Student: The target is the Type-1 secretion protein from Salmonella enterica: MVTTHDVLFTGTIESNFALKPQNDRGRVLKALHLANCGFILQHPMGLKFPVNFMAKNLSSGQQQQLLLARSLSSNASVFLWDEPTSNLDENTEKQIFDNLDEFIHGKTLIMVTHRRYLIKYFDRVLVMKGGKIIRDCSPDKLLM

The starting minibinder is: GLYLYAPPSSKGGKSVLIIADEEDSEIVRKVLSKFKGDGSLMSKKLDSDEEVEKFAEEFLEELKKEAEKN

Predicted complex (target, then binder):
Amino acid sequence: MVTTHDVLFTGTIESNFALKPQNDRGRVLKALHLANCGFILQHPMGLKFPVNFMAKNLSSGQQQQLLLARSLSSNASVFLWDEPTSNLDENTEKQIFDNLDEFIHGKTLIMVTHRRYLIKYFDRVLVMKGGKIIRDCSPDKLLM
Amino acid sequence: GLYLYAPPSSKGGKSVLIIADEEDSEIVRKVLSKFKGDGSLMSKKLDSDEEVEKFAEEFLEELKKEAEKN
Repeated sequence: MVTTHDVLFTGTIESNFALKPQNDRGRVLKALHLANCGFILQHPMGLKFPVNFMAKNLSSGQQQQLLLARSLSSNASVFLWDEPTSNLDENTEKQIFDNLDEFIHGKTLIMVTHRRYLIKYFDRVLVMKGGKIIRDCSPDKLLM
Repeated sequence: GLYLYAPPSSKGGKSVLIIADEEDSEIVRKVLSKFKGDGSLMSKKLDSDEEVEKFAEEFLEELKKEAEKN
């Protein structure tokens, strides 16, 4: 069985976010905003925009942004993200993390990436090399 | 101390970035699977602010254990 955590399913944007009994449009719109999903929020169809089979009508980056938005739309307090923005350009990724700044207060986010330019967005950074943790510090000390 | 990396009205929680190349990412994924199972994105509701704050510490402690095996 294929899990829905890493893929969008056929339907609409709205149906991909309807994971709870309560239909919370405000939470979905906020999540789309946080993940920089202007391509949906500004689209005439909005939340009724179709998601075709295998999400073929969406770019790989758009799919990633929507998956992030779906994760953010949950009423969660902890997020574990493994390479969540690998298909996004640097500017789009930075905009998302700029958006996330206040949202993640009081929440825990653990993210794995090979991209170093995100360091300043986090409270604590671990650097792994040769199977070992070689740095475990605040961004300030790593960027010196 | 602890107040230096949190907003003045912090309610717990922490953001942690793990910078790892492809080979080191396998170690991290072993630890991730213990906490989230399959998939690359996980979100979870915990019952208290204390549990939210501790989650990062527990994950990092497990990561350090797994790294020591290499």

Every structure and binding outcome we discuss is a computational prediction, not a measurement.

The first design is Arg29Gly+Leu32Glu, in the binder's first helix. Arg29 forms a salt bridge with the target's Asp82, and Leu32 rests against its Leu80 and Asp82. What happens?

Tutor: Predicted binding is essentially unchanged, so the starting sequence remains our template, the best design so far. Gly29 loses the salt bridge, while Glu32 keeps both neighbors but brings a negative charge near Asp82. That bridge appears dispensable.

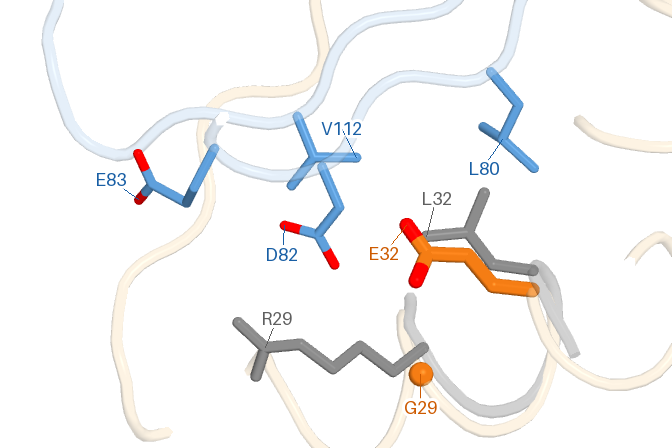
Arg29Gly+Leu32Glu near target Leu80 and Asp82, with old side chains in gray, new ones in orange and target residues in blue. Each close-up shows one of several predicted models, with close polar atoms joined by dashes; a bond that most other predictions lack is treated as absent in the text.

Student: What about Ser15Ala+Phe59Leu? Ser15, in the first strand, touches target Phe122 and hydrogen-bonds to Asp123 and Arg124. Phe59, in the second helix, meets target Ile110.

Tutor: It is expected to bind about as well as the template, which stays. Ala15 gives up the hydroxyl's bonds to Asp123 but retains the backbone pairing, and Leu59 reaches target Leu80 as well as Ile110. The hydroxyl seems to contribute little.

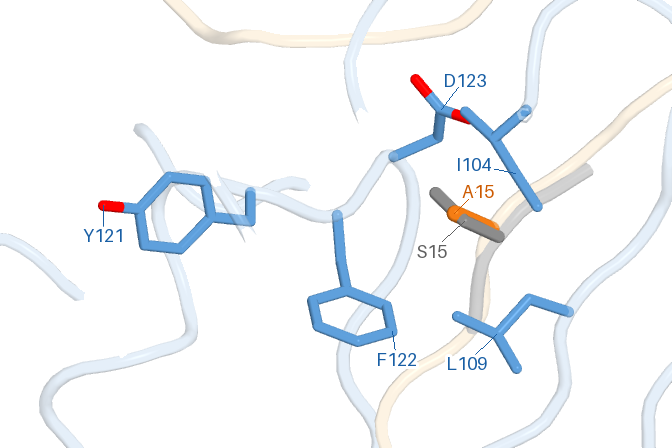
Ser15Ala beside target Phe122 and Asp123.

Student: And Leu60Gln? This second-helix leucine lies against the target's Arg124 and Leu126.

Tutor: Predicted binding is reduced. Gln60 makes no lasting contact, probably because its polar amide is a poor partner for Leu126 and the hydrocarbon stem of Arg124.

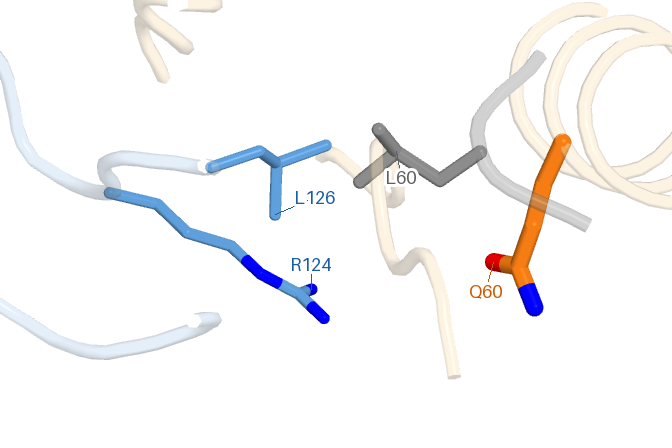
Leu60Gln with target Arg124 and Leu126.

Student: Next is Ala20Ser+Arg29Phe. Ala20, in the first strand, shares a backbone hydrogen bond with target Thr113, and Arg29 has its bridge to target Asp82.

Tutor: There is no real change in predicted binding, and the template is kept. Ser20 preserves the backbone bond, while Phe29 finds no steady partner. Again, the salt bridge looks unimportant.

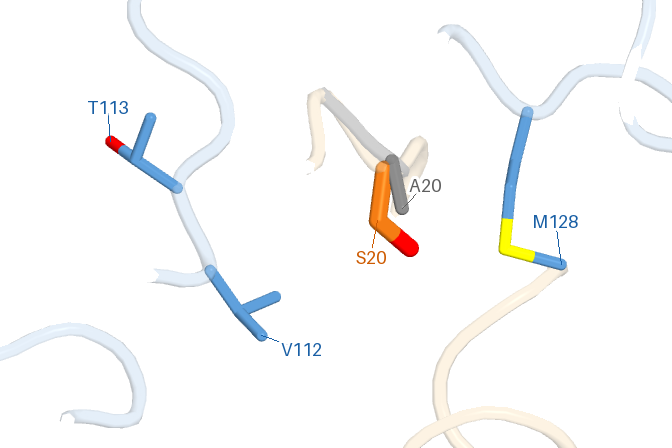
Ala20Ser near target Val112, Thr113 and Met128.

Student: How does Ser40Lys+Met42Phe fare? Ser40, in a loop, hydrogen-bonds to target Asp6 and the backbone of Asp82. Met42, in the second strand, meets target Leu80 through both backbone and side chain.

Tutor: Predicted binding is improved, and this becomes the template. Lys40 loses the side-chain hydrogen bond but keeps the backbone ones and lies against both aspartates. Phe42 holds the same Leu80 contacts. A positive charge plausibly suits that acidic spot, and a rigid ring may cover the leucine better, but neither mutation can be credited separately.

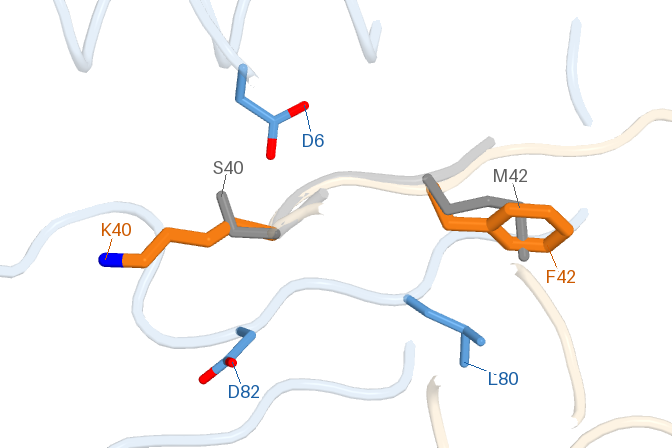
Ser40Lys+Met42Phe with target Asp6, Leu80 and Asp82.

Student: On that template, what does Phe59Leu do alone, replacing the ring that touches target Ile110?

Tutor: It leaves predicted binding about the same and is not carried forward. Leu59 touches target Leu80 and Ile110, while the binder's first helix loses some packing. Either hydrophobic side chain seems adequate here.

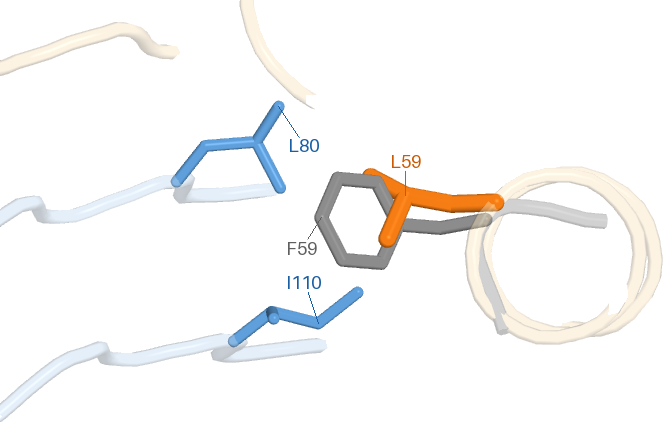
Phe59Leu beside target Leu80 and Ile110.

Student: What about Ser15Val? That is the serine next to target Phe122, with its hydroxyl bonded to Asp123.

Tutor: This is expected to be a stronger binder, so Val15 joins Lys40 and Phe42 in the template. It keeps the backbone pairing with target Asp123 and Arg124, and nestles against Ile104 and Leu109 as well as Phe122. Filling this hydrophobic patch probably outweighs the lost hydrogen bonds. Alanine did not reach those extra residues, which fits its design's neutral result.

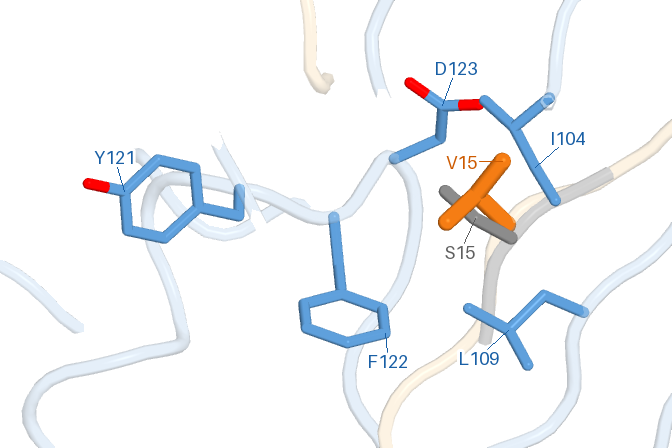
Ser15Val among target Ile104, Leu109, Phe122 and Asp123.

Student: Then comes Leu4Val, in a loop near the binder's N-terminus, where the leucine has no persistent target contact.

Tutor: Predicted binding is reduced. Val4 has no such contact either. Elsewhere, a salt bridge from binder Glu57 to target Arg124 disappears, but the contacts offer no direct explanation.

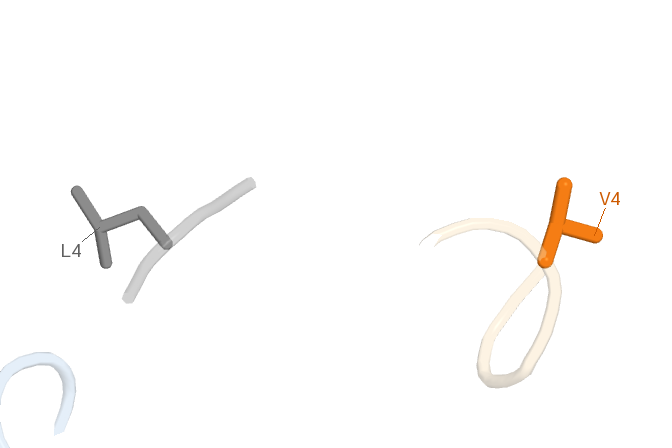
Leu4Val, with the old binder laid onto the new pose and no target residue near enough to draw.

Student: And Ile19Leu+Lys44Leu? Ile19, in the first strand, touches target Arg116, Val125 and Val127. Lys44, in the second, pairs with the backbone of target Ser77 and Val78.

Tutor: That is expected to be a much weaker binder. Both positions keep their backbone bonds, and Leu19 even adds target Thr113 and Ile119, though both binder helices lose contacts elsewhere. Touching more residues need not mean fitting better, and this pair cannot tell us which mutation is responsible.

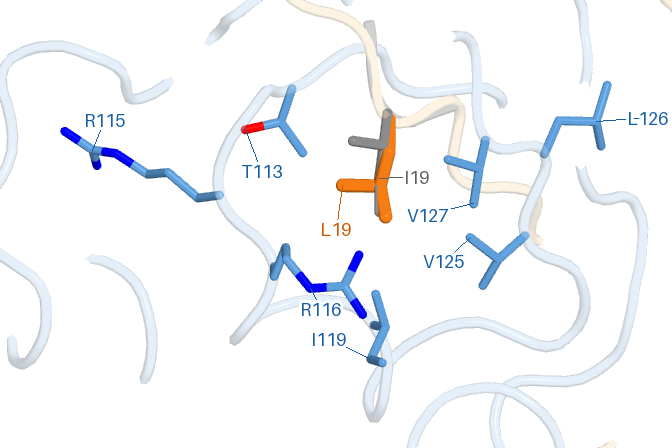
Ile19Leu near target Thr113, Arg116, Ile119, Val125 and Val127.

Student: What if the pair is Lys14Arg+Lys44Leu? Lys14, in the first strand, bonds through its backbone to target Thr108 and Leu109, and Lys44 pairs as before.

Tutor: Predicted binding is reduced here too. Arg14 keeps the Leu109 bond, trades the Thr108 bond for contact with target Gly106 and Thr108, and gains a bond to Asp123. Leu44 stays paired. Its presence in both designs suggests that leucine gains nothing to offset the lost charge, but its effect is not isolated.

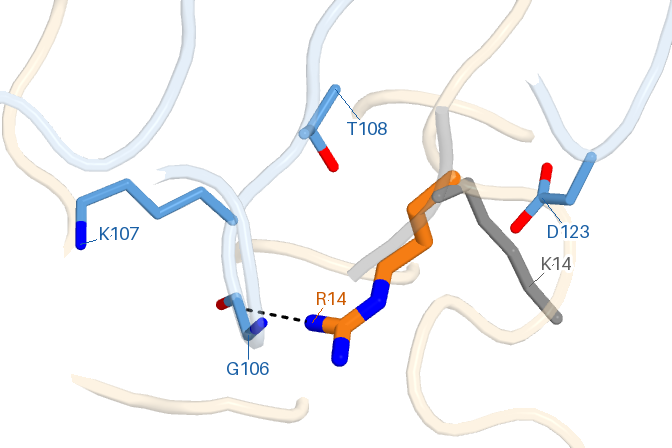
Lys14Arg near target Gly106, Thr108 and Asp123.

Student: How about Ile19Leu+Ser43Val? Ile19 sits against the target's arginine and two valines, while Ser43, in the second strand, hydrogen-bonds to target Ser74 and touches Phe79.

Tutor: Predicted binding is sharply reduced, and the binder shifts on the target. Leu19 loses target Val125. Val43 touches target Ser71, Ala76 and Phe79 but has no hydroxyl for Ser74. Losing that polar anchor may contribute to the shift.

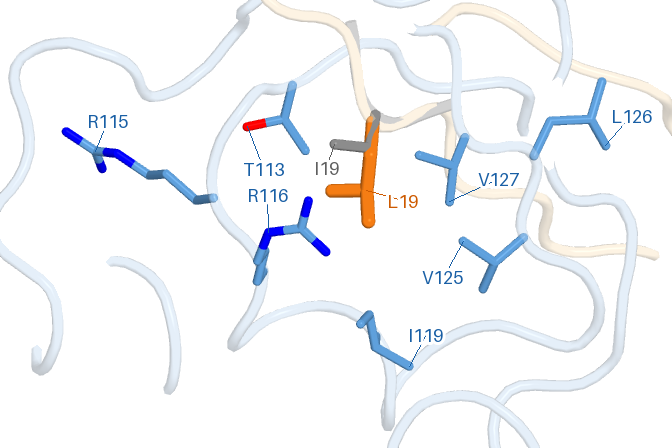
Ile19Leu with target Arg116, Val125 and Val127.

Student: What does Ile19Leu do by itself, starting from those same contacts with target Arg116, Val125 and Val127?

Tutor: It is expected to give a weaker binder. Leu19 adds target Thr113 and Ile119, but binder Ala20 loses target Met128, and binder Asp24 loses its bond to target Gly130. Isoleucine branches close to the backbone, which favors strands and may seat this segment better. The larger drops in the paired designs suggest that Lys44Leu and Ser43Val each add a cost, at least alongside Leu19.

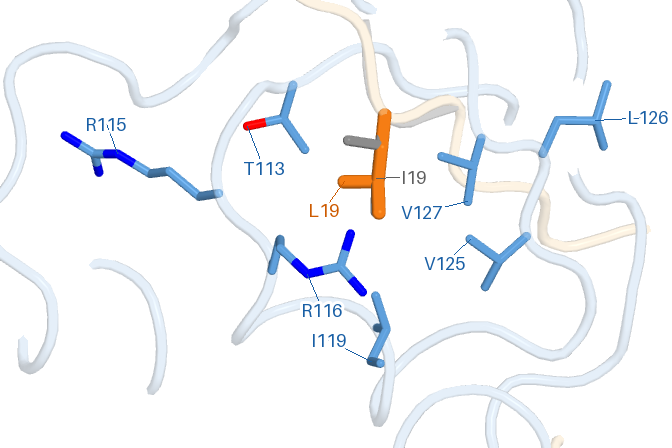
Ile19Leu among target Thr113, Arg116, Ile119, Val125 and Val127.

Student: Next is Ile27Val, in the first helix, where isoleucine leans on target Met128 and Gly131.

Tutor: The result is reduced predicted binding. Val27 still touches Met128 but no longer Gly131, so isoleucine's extra carbon probably supplies useful reach.

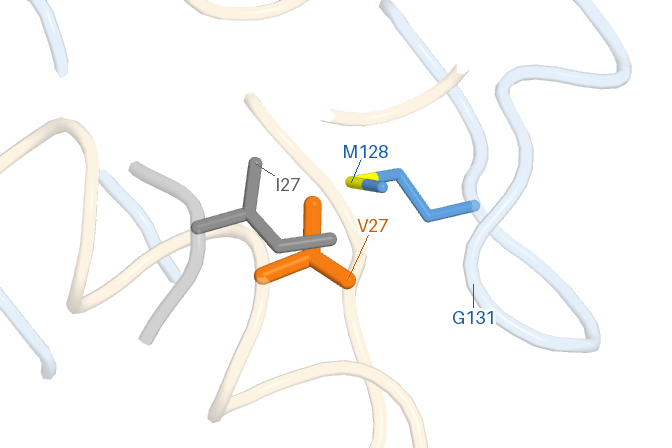
Ile27Val beside target Met128 and Gly131.

Student: And Leu17Lys? Leu17, midway along the first strand, contacts target Met111, Thr113, Ile119 and Phe122.

Tutor: Predicted binding is greatly reduced. Lys17 keeps the strand pairing and hydrogen-bonds to the backbone of target Arg115 and Tyr117, but loses Met111 and Ile119. The new bonds probably cannot repay the cost of putting a charge in a hydrophobic pocket.

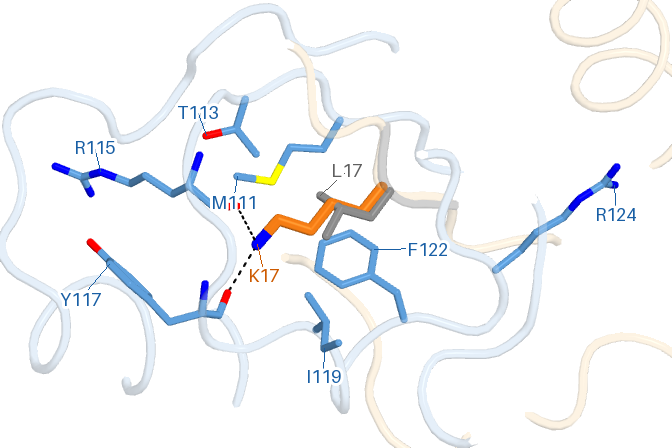
Leu17Lys among target Met111, Arg115, Tyr117, Ile119 and Phe122.

Student: What about Leu2Gln? Leu2, in the N-terminal loop, rests on target Asp101 and Tyr121.

Tutor: A weaker binder is expected. Gln2 holds on to neither residue, which suggests that a nonpolar side chain against the tyrosine ring is useful even at the end of the chain.

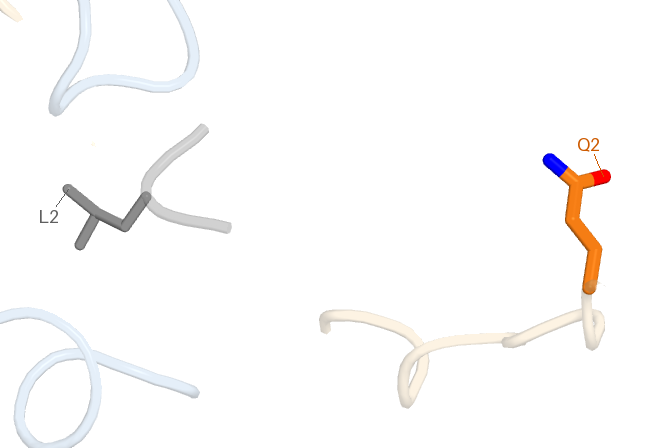
Leu2Gln, with the old binder overlaid on the new pose and no target residue close enough to show.

Student: How does Ile19Leu+Leu32Met do? Ile19 again starts against target Arg116, Val125 and Val127, and Leu32, in the first helix, touches target Leu80.

Tutor: Predicted binding is reduced. Leu19 gains target Thr113 and Ile119 but loses Arg116, while Met32 keeps Leu80 and adds target Asp82. The outcome resembles Ile19Leu alone, so that mutation is the likely cause, and methionine does not rescue it.

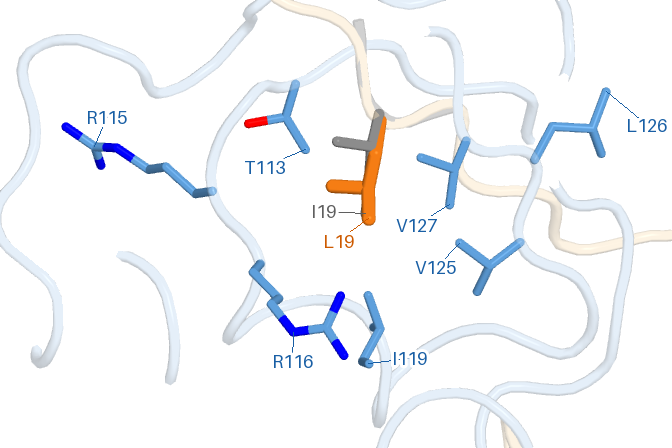
Ile19Leu near target Thr113, Arg116, Ile119 and Val127.

Student: Which design comes out best overall?

Tutor: The template carrying Ser15Val+Ser40Lys+Met42Phe. Its interface is predicted with confidence, and it is expected to be a much stronger binder than the starting design: GLYLYAPPSSKGGKVVLIIADEEDSEIVRKVLSKFKGDGKLFSKKLDSDEEVEKFAEEFLEELKKEAEKN

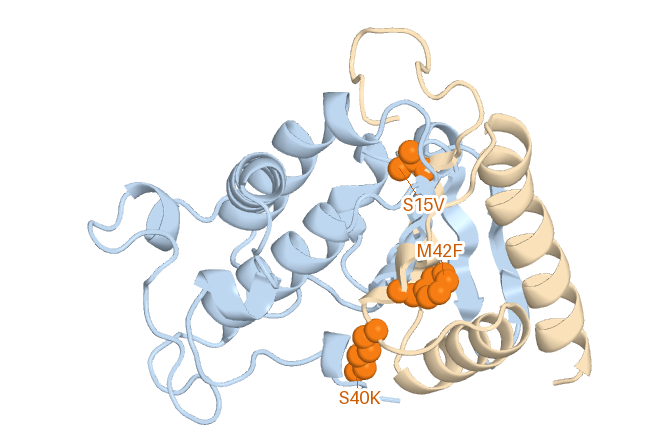
The whole final complex, with the target in pale blue, the binder in pale orange and the Ser15Val+Ser40Lys+Met42Phe side chains as orange spheres.

Student: So what does this target want from a binder?

Tutor: The predictions favor two binder strands that pair with the target's backbone, at positions 14 to 20 and around 40 to 44. The first needs well-fitted hydrophobic side chains: Val15 against target Ile104, Leu109 and Phe122, Leu17 against target Met111 and Ile119, and Ile19 against target Val125 and Val127. Around the second, Lys40 and Phe42 are favored as a pair, facing the target's aspartates and Leu80, and Ser43 and Lys44 are probably worth keeping.

Beyond the strands, the predictions favor nonpolar packing from binder Leu2, Ile27 and Leu60, and keeping Leu4 for reasons that are unclear. Position 59 accepts phenylalanine or leucine, and the Arg29 salt bridge seems optional. They argue against a charge at 17, leucine at 19, a shorter side chain at 27, and polar replacements at 2 or 60.